The target is HisF, a subunit of imidazole glycerol phosphate synthase from Bacteroidota, possibly represented here by just one domain. Its site combines strands, neighbouring helices and loops, and the tail of the chain.

Target sequence: MVAIDGKQTPEGWFCYLNGGRIKTDRNLFEWALEAGRRGAGEILFTSMDHDGVKQGYPNDALKRLSRELTIPVIASGGAGTMEHFRDAFILGEADAALAAGVFHFGEISIPELKKYLYSQNIPVRL

Starting 83-residue minibinder: GYTVERESDDTWVVRDEDGRELARVDGDRLRLEALNDAEFDLSNVVAISLWVVEEDPSEAYIIIEWITKDGNTHVLVIRVRPN

The predicted pose of the binder on its target:
């Protein structure tokens, strides 16, 4: 799994380092394709502008990654509602969506997400 | 349909309709054949649960929820495509 942190600029999407503090000269899509060619099993894509903002995922960028890559794409950071998870799949065509902190105090209820996505639950560890 | 089965005290497996393994929790490891064998380390995890949601026509979602020792909740939702 190759983790890619990216941010949209006027010149396009670029890879960032150091938790999004350092812009690189690497185009996001070119690097993701190269990572796939180098044998990456899947891409974990985090948008620095969307992470922790809870306004959803960058679905246009996700869609491009999902269509250009032959390996799974995991959307990371940005979900603030149950619809954001669904949109990552429908609009972004992602293979998975990961969120943290979105369930902190009243933002999304895990029981409500489970109801939204009806399920079979088995606790694995206490 | 899809199944979630306990194979041992520390092992749970999600399988598709053909019996293929899609996800496995095995001690401190989460392995996801549905995501090209992606692996997550669970050693910092104090609680984890697995869910399968089946939708017509023939889509499924695996929902994995875990709580880390710092109290943060994480949710991974995996879209399983037939093919």
């Amino acid at each position: 799994m190759v983790a890619i942190d990216g941010k949209q600029t006027p010149e396009g999407w670029f890879c960032y380092l150091n938790g999004g503090r350092i812009k690189t000269d690497r185009n996001l899509f070119e690097w993701a394709l190269e990572a796939g060619r180098r044998g990456a099993g899947e891409i974990l894509f985090t948008s620095m502008d969307h992470d922790g903002v809870k306004q959803g995922y960058p679905n246009d960028a996700l869609k491009r990654l999902s269509r250009e890559l032959t390996i799974p794409v995991i959307a990371s950071g940005g979900a603030g509602t149950m619809e954001h998870f669904r949109d990552a799949f429908i609009l972004g065509e992602a293979d998975a969506a990961l969120a943290a902190g979105v369930f902190h105090f009243g933002e999304i209820s895990i029981p409500e997400l489970k109801k939204y996505l009806y399920s079979q639950n088995i606790p694995v560890r206490l | 349909g899809y199944t979630v089965e306990r194979e041992s005290d520390d092992t749970w497996v999600v399988r598709d309709e053909d019996g293929r393994e899609l996800a496995r929790v095995d001690g401190d490891r989460l392995r996801l054949e549905a995501l090209n064998d992606a692996e997550f380390d669970l050693s910092n995890v104090v609680a984890i649960s697995l869910w399968v949601v089946e939708e017509d026509p023939s889509e499924a979602y695996i929902i994995i929820e875990w709580i880390t020792k710092d109290g943060n909740t994480h949710v991974l939702v995996i879209r399983v495509r037939p093919n």

Every structure and binding effect described here is computed, not measured. Each variant edits the binder that is the best design so far, and edits carry forward only when the variant improves on it.

## Variant 1

Problem: Binder A38 rests on target E42, I78 grazes target D95 and A96, and S49 has no stable contact. Do A38->V, S49->A and I78->F improve on the starting affinity?

Solution: No, predicted affinity is far poorer, and no reliable binding pose emerges. The larger side chains may crowd the interface.

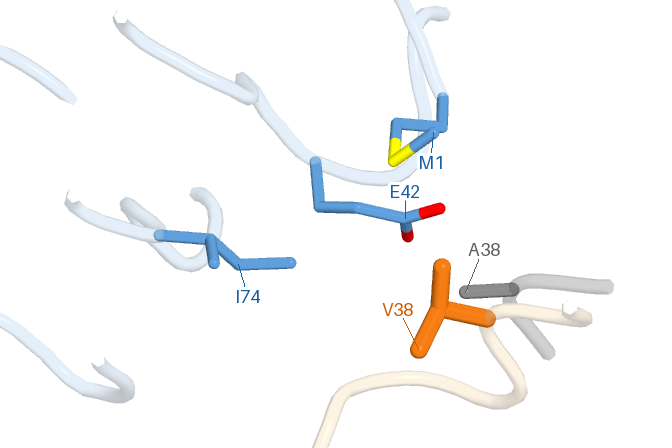
A38->V near target M1, E42 and I74, with the old side chain gray, the new one orange and the target blue. Dashes in these pictures mark polar contacts in a single prediction; a bond that most other predictions lack is treated as absent in the text.

## Variant 2

Problem: Binder R79 bonds to the target backbone at F89 and D95, V53 touches target Y118, I63 brushes target L117, and L42 lacks a steady partner. How would you classify L42->A, V53->I, I63->R and R79->Q together?

Solution: Strongly affinity-reducing, by prediction. The binder cannot be placed with confidence, perhaps because it loses arginine at 79 or gains a charge beside a target leucine.

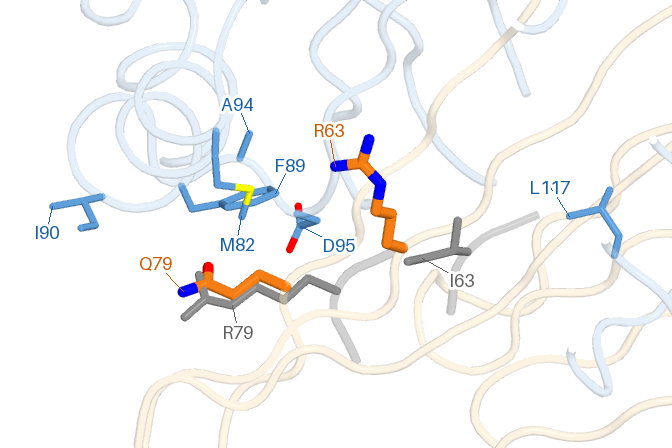
R79->Q and I63->R, with target F89, D95 and L117.

## Variant 3

Problem: Binder A38 meets target E42, R79 meets target F89 and D95, and I48 makes no lasting contact. Are A38->K, I48->V and R79->Q positive, negative or null for affinity?

Solution: Strongly negative, as modelled, with no dependable pose. Lysine might attract target E42, but any such gain appears outweighed. R79->Q recurs, making it a suspect.

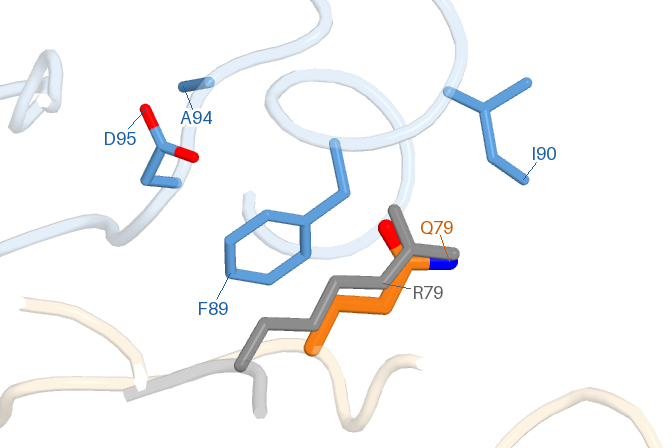
R79->Q beside target F89, A94 and D95.

## Variant 4

Problem: Binder W12 and I48 have no regular target partners, while R79 lies against target F89. Would one anticipate weaker binding with W12->A, I48->E and R79->I?

Solution: Yes, far weaker binding is predicted, and no convincing complex forms. Besides the change at 79, removing hydrophobic strand residues could destabilise the binder's own fold.

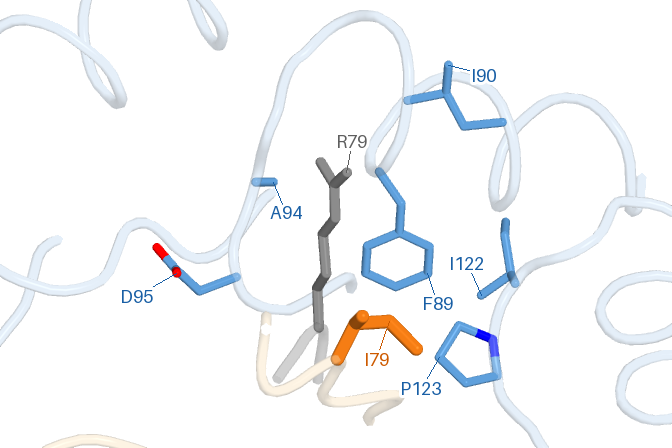
R79->I among target F89, D95, I122 and P123.

## Variant 5

Problem: Binder L76 leans on target L98, whereas V25 and S49 hold no steady contact. What do V25->T, S49->L and L76->R do to complex formation?

Solution: It is predicted to be heavily disfavoured, leaving the pose uncertain. Arginine probably suits a leucine-to-leucine contact poorly, though the other edits may contribute.

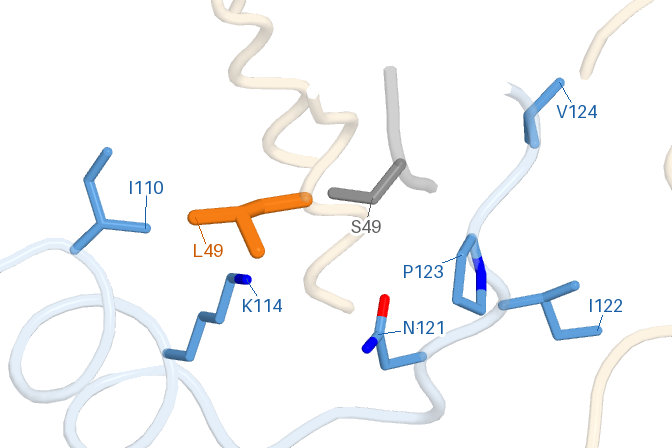
S49->L laid onto the earlier design's pose, with target I110, K114 and I122.

## Variant 6

Problem: Binder W51 lies along target K114, and E55 and N72 lack consistent contacts. Do W51->D, E55->P and N72->T give better affinity?

Solution: Yes, predicted affinity is better, making this the best design so far. D51 keeps the contact with target K114 and adds a salt bridge, P55 settles on target Y118, and T72 skims target A100 and G101. The charge pair and the proline against an aromatic ring are both plausible contributors.

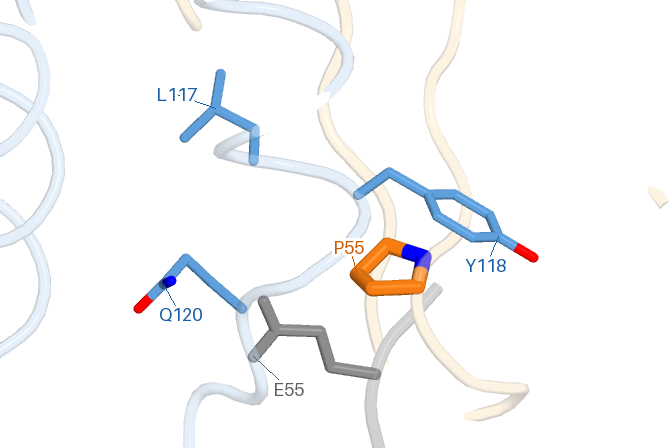
E55->P with target L117, Y118 and Q120.

## Variant 7

Problem: Binder L35 nestles against target I74, D95 and A96, N36 bonds to the backbone of target G41, and L76 touches target L98. Are L35->K, N36->A and L76->F affinity-enhancing, affinity-reducing or neutral?

Solution: Sharply affinity-reducing in the calculation, which finds no trustworthy pose. Lysine brings charge to a largely nonpolar contact, and alanine cannot hydrogen-bond through its side chain, so the loop may lose its hold.

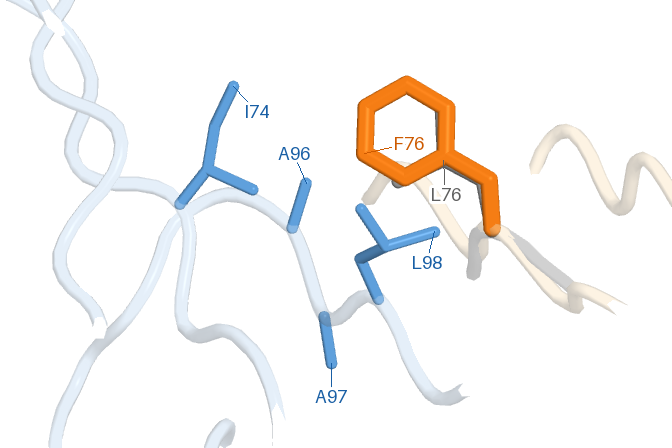
L76->F near target I74, A96 and L98.

## Variant 8

Problem: Binder E39 grazes target M1, and E59 grazes target I122 and V124. Y61 sits on target F89 and I122, and E65 on target I110. How do E39->V, E59->R, Y61->L and E65->V rate for affinity?

Solution: Strongly positive, by prediction, and this becomes the best design so far. R59 hydrogen-bonds to target N121 and touches target V124, L61 fits against target L117 and I122, and V65 meets target I110. V39 still only brushes target M1. Elsewhere, binder A34 and R79 gain hydrogen bonds. Removing acidic groups from beside hydrophobic surfaces probably helps, but no edit is isolated.

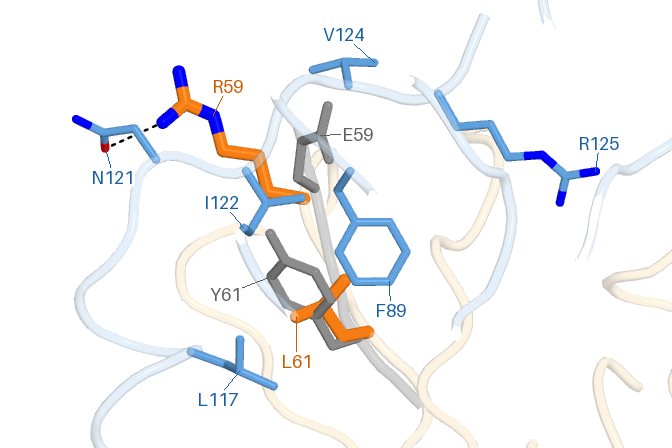
Y61->L and E59->R, with target L117, N121, I122 and V124.

## Variant 9

Problem: Binder V53 touches target K114 and Y118, R59 bonds to target N121, and L76 meets target L98. R79 now bonds to the target backbone at E93, A94 and P123. Would V53->Q, R59->F, L76->I and R79->I weaken binding?

Solution: Yes, weaker binding is expected. I79 retains backbone pairing with target D95, but the arginines' side-chain hydrogen bonds disappear. That likely outweighs Q53's new bond to the backbone of target K114.

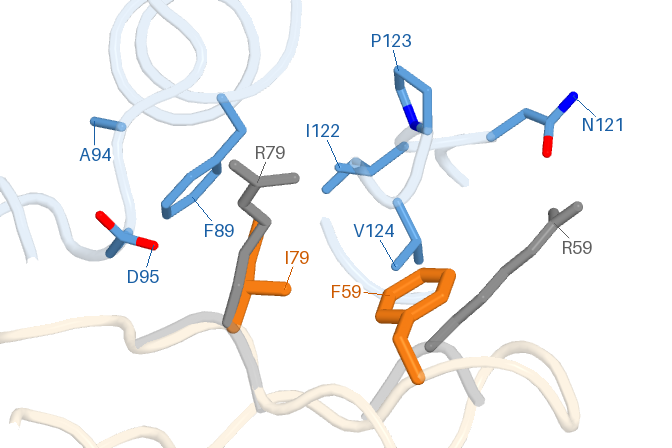
R79->I and R59->F, with target F89, D95, N121 and V124.

## Variant 10

Problem: Binder D51 pairs with target K114, I78 rests on target A96, and P82 on target V124. How do D51->Q, I78->K and P82->V affect complex formation?

Solution: It is predicted to be much less favourable. Q51 offers a hydrogen bond in place of the salt bridge, K78 puts a charged residue against target A96, and V82 loses steady contact. Each could be costly.

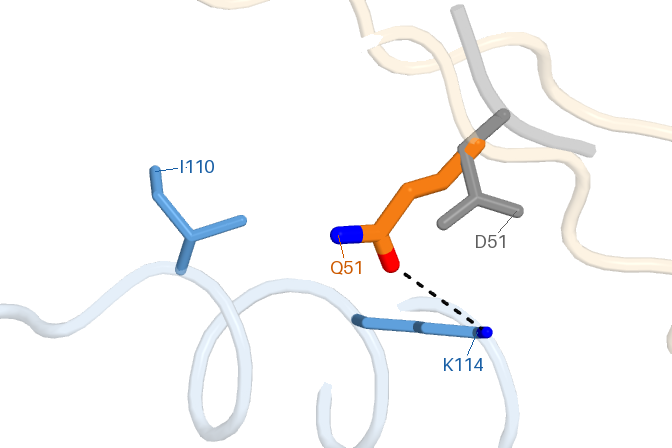
D51->Q beside target I110 and K114.

## Variant 11

Problem: Binder F40 covers target M1, I78 touches target A96, and R79 spans target E93 and P123. Do F40->D, I78->L and R79->K raise affinity?

Solution: No, computed affinity is far poorer. D40 lets go of target M1, while L78 keeps its partner. K79 preserves the charge but loses bonds to target E93 and R125, suggesting that arginine's broader hydrogen-bonding group matters.

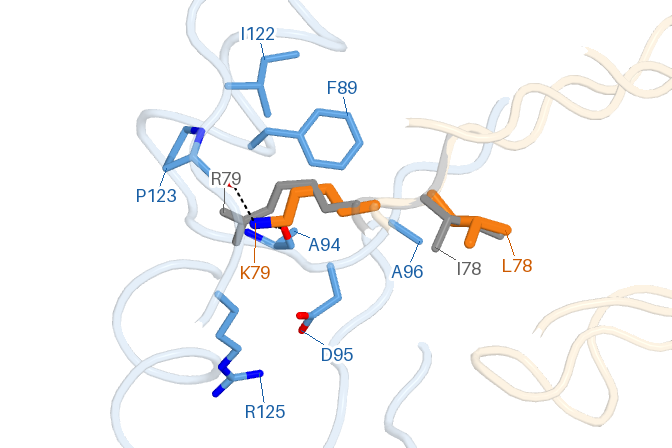
R79->K and I78->L, with target A94, A96, P123 and R125.

## Variant 12

Problem: Binder A34 bonds through its backbone to target R125. D51, R59 and H74 engage target K114, N121 and A100, respectively. How would you classify A34->S, D51->T, R59->K and H74->F?

Solution: Affinity-reducing, as predicted. K59 and F74 keep those partners, but S34 loses its bond and T51 replaces the salt bridge with a hydrogen bond. These polar losses may explain the decline.

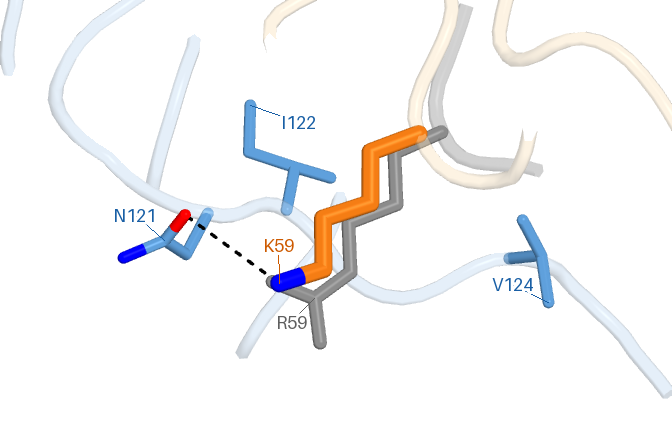
R59->K near target N121, I122 and V124.

## Variant 13

Problem: Binder L35 contacts target I74, D95 and A96, D51 pairs with target K114, and W66 covers target L98. How do L35->Y, D51->E and W66->L rate?

Solution: Very negative for predicted affinity, although Y35 adds contacts and E51 keeps the salt bridge. L66 disengages, and binder T73 loses its backbone bond to target G101, so loosening at that end of the strand may dominate.

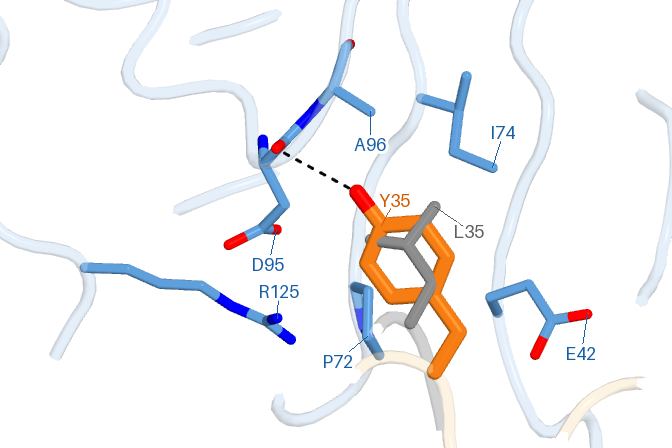
L35->Y among target P72, I74, D95, A96 and R125.

## Variant 14

Problem: Binder A38 touches target E42, and H74 touches target A100. V75 sits against target F85 and F103, and R79 against target F89, I122 and R125. Should one expect weaker binding from A38->L, H74->N, V75->R and R79->Q?

Solution: Yes, much weaker binding is predicted, with no credible pose. Arginine amid target phenylalanines could disrupt the strand pairing, compounding the change at 79.

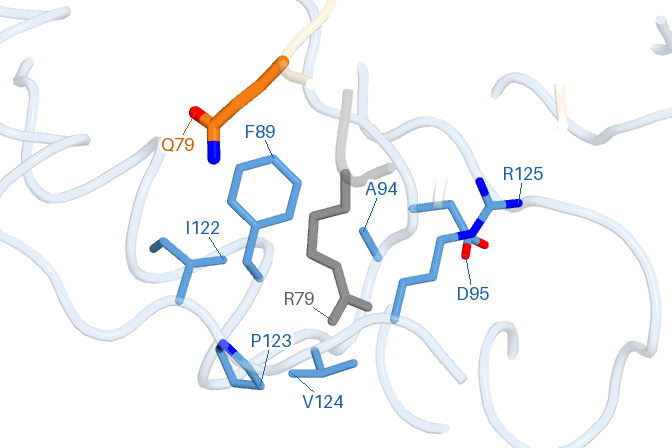
R79->Q laid onto the earlier design's pose, with target F89, D95 and P123.

## Variant 15

Problem: Binder A34, F40 and R59 contact target R125, M1 and N121, respectively, and V77 sits among target F85, F89 and L117. What follows for complex formation from A34->G, F40->M, R59->Q and V77->I?

Solution: It is predicted to be disfavoured. I77 keeps valine's partners, but G34 and Q59 lose hydrogen bonds and M40 leaves target M1. Those losses are the likelier cause.

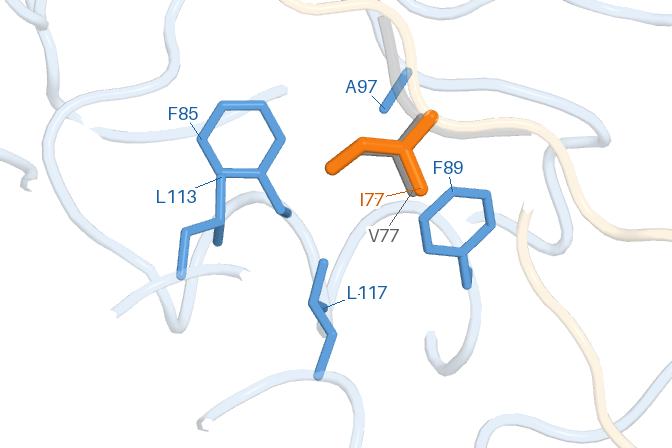
V77->I with target F85, F89 and L117.

## Variant 16

Problem: Binder V53 touches target K114 and Y118, P55 shares that tyrosine, and L50 has no stable contact. Do L50->I, V53->D and P55->L improve affinity?

Solution: No, modelled affinity is poorer. D53 and L55 still reach target Y118, but D53 loses target K114 despite its opposite charge. This spot may prefer nonpolar packing.

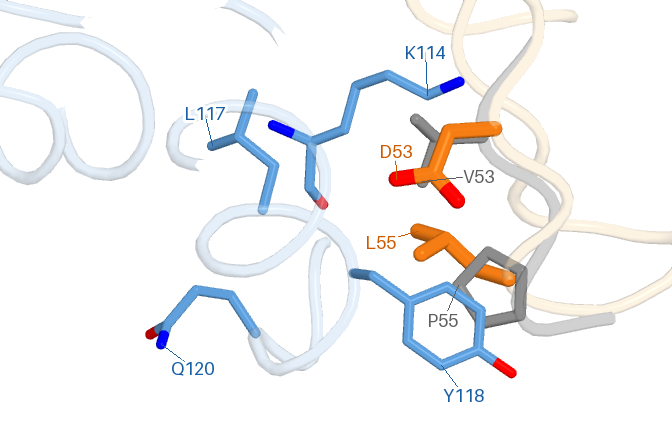
V53->D and P55->L beside target K114 and Y118.

## Variant 17

Problem: Binder T11 and D18 lack steady target contacts, while V77 meets target F85, F89 and L117. Are T11->R, D18->N and V77->I enhancing, reducing or neutral?

Solution: Affinity-enhancing, by prediction, giving a new best design so far. R11 and N18 gain no partners and I77 keeps the same ones, so their contacts do not explain the gain. Isoleucine may fill the pocket better, but it also appears in the less favourable variant 15.

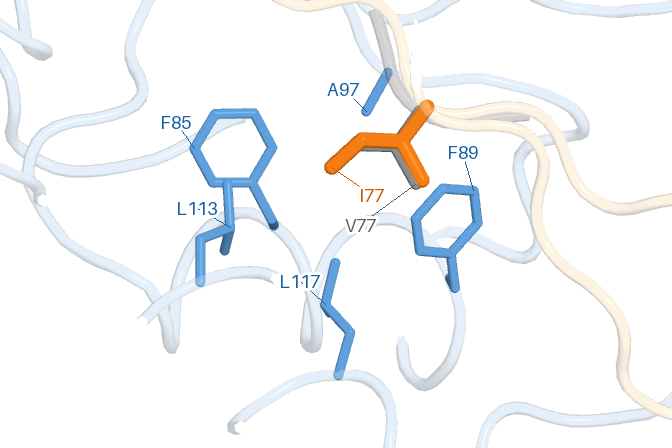
V77->I amid target F85, F89, A97, L113 and L117.

## Variant 18

Problem: Binder L61 touches target L117 and I122, G71 bonds to target H104, and R79 bonds to target E93, A94 and P123. How do L61->P, G71->A and R79->Q rate?

Solution: Strongly negative for computed affinity. A71 keeps its backbone bond, but P61 loses contact and Q79 no longer bonds to target E93 or A94. Proline may also distort its strand.

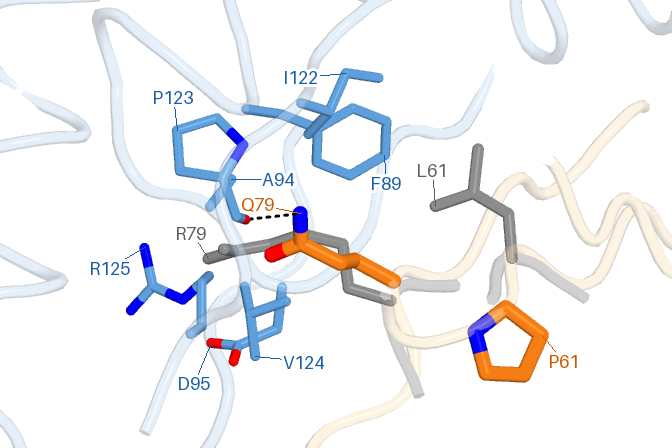
R79->Q and L61->P, with target F89, A94, I122 and P123.

## The resulting design

Variant 17 is the best overall, and it also carries the edits of variants 6 and 8.

Final sequence: GYTVERESDDRWVVRDENGRELARVDGDRLRLEALNDAVFDLSNVVAISLDVVEPDPSRALIIIVWITKDGTTHVLIIRVRPN

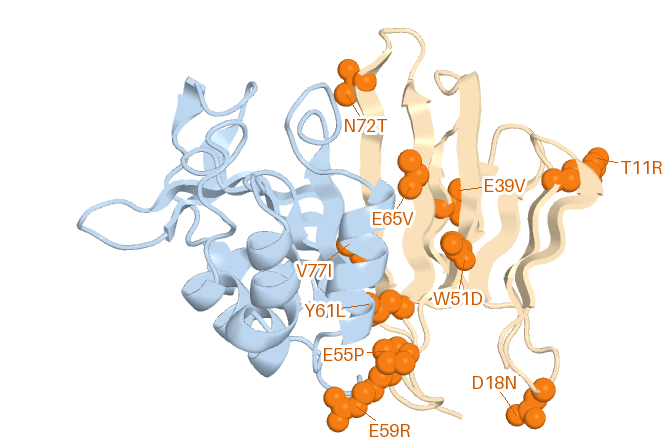
The whole final complex, with the target pale blue, the binder pale orange and side chains changed from the start as orange spheres.

## What does this target want?

The predictions favour a binder strand whose positions 73, 75, 77 and 79 pair with the target backbone at G101, A99, A97 and D95. Hydrophobic V75 and I77 face the target's phenylalanines, supported by nonpolar residues at binder positions 35, 40, 53, 55, 61, 65, 66 and 76. Favoured polar features are aspartate at 51 opposite target K114, and arginine at 79 bridging the target's loop and tail backbones.

Variants that put charge on nonpolar contacts, remove the aromatics at 40 or 66, place proline at 61 or replace R79 are all predicted to bind less well. Because edits always come in groups, these individual preferences remain inferences.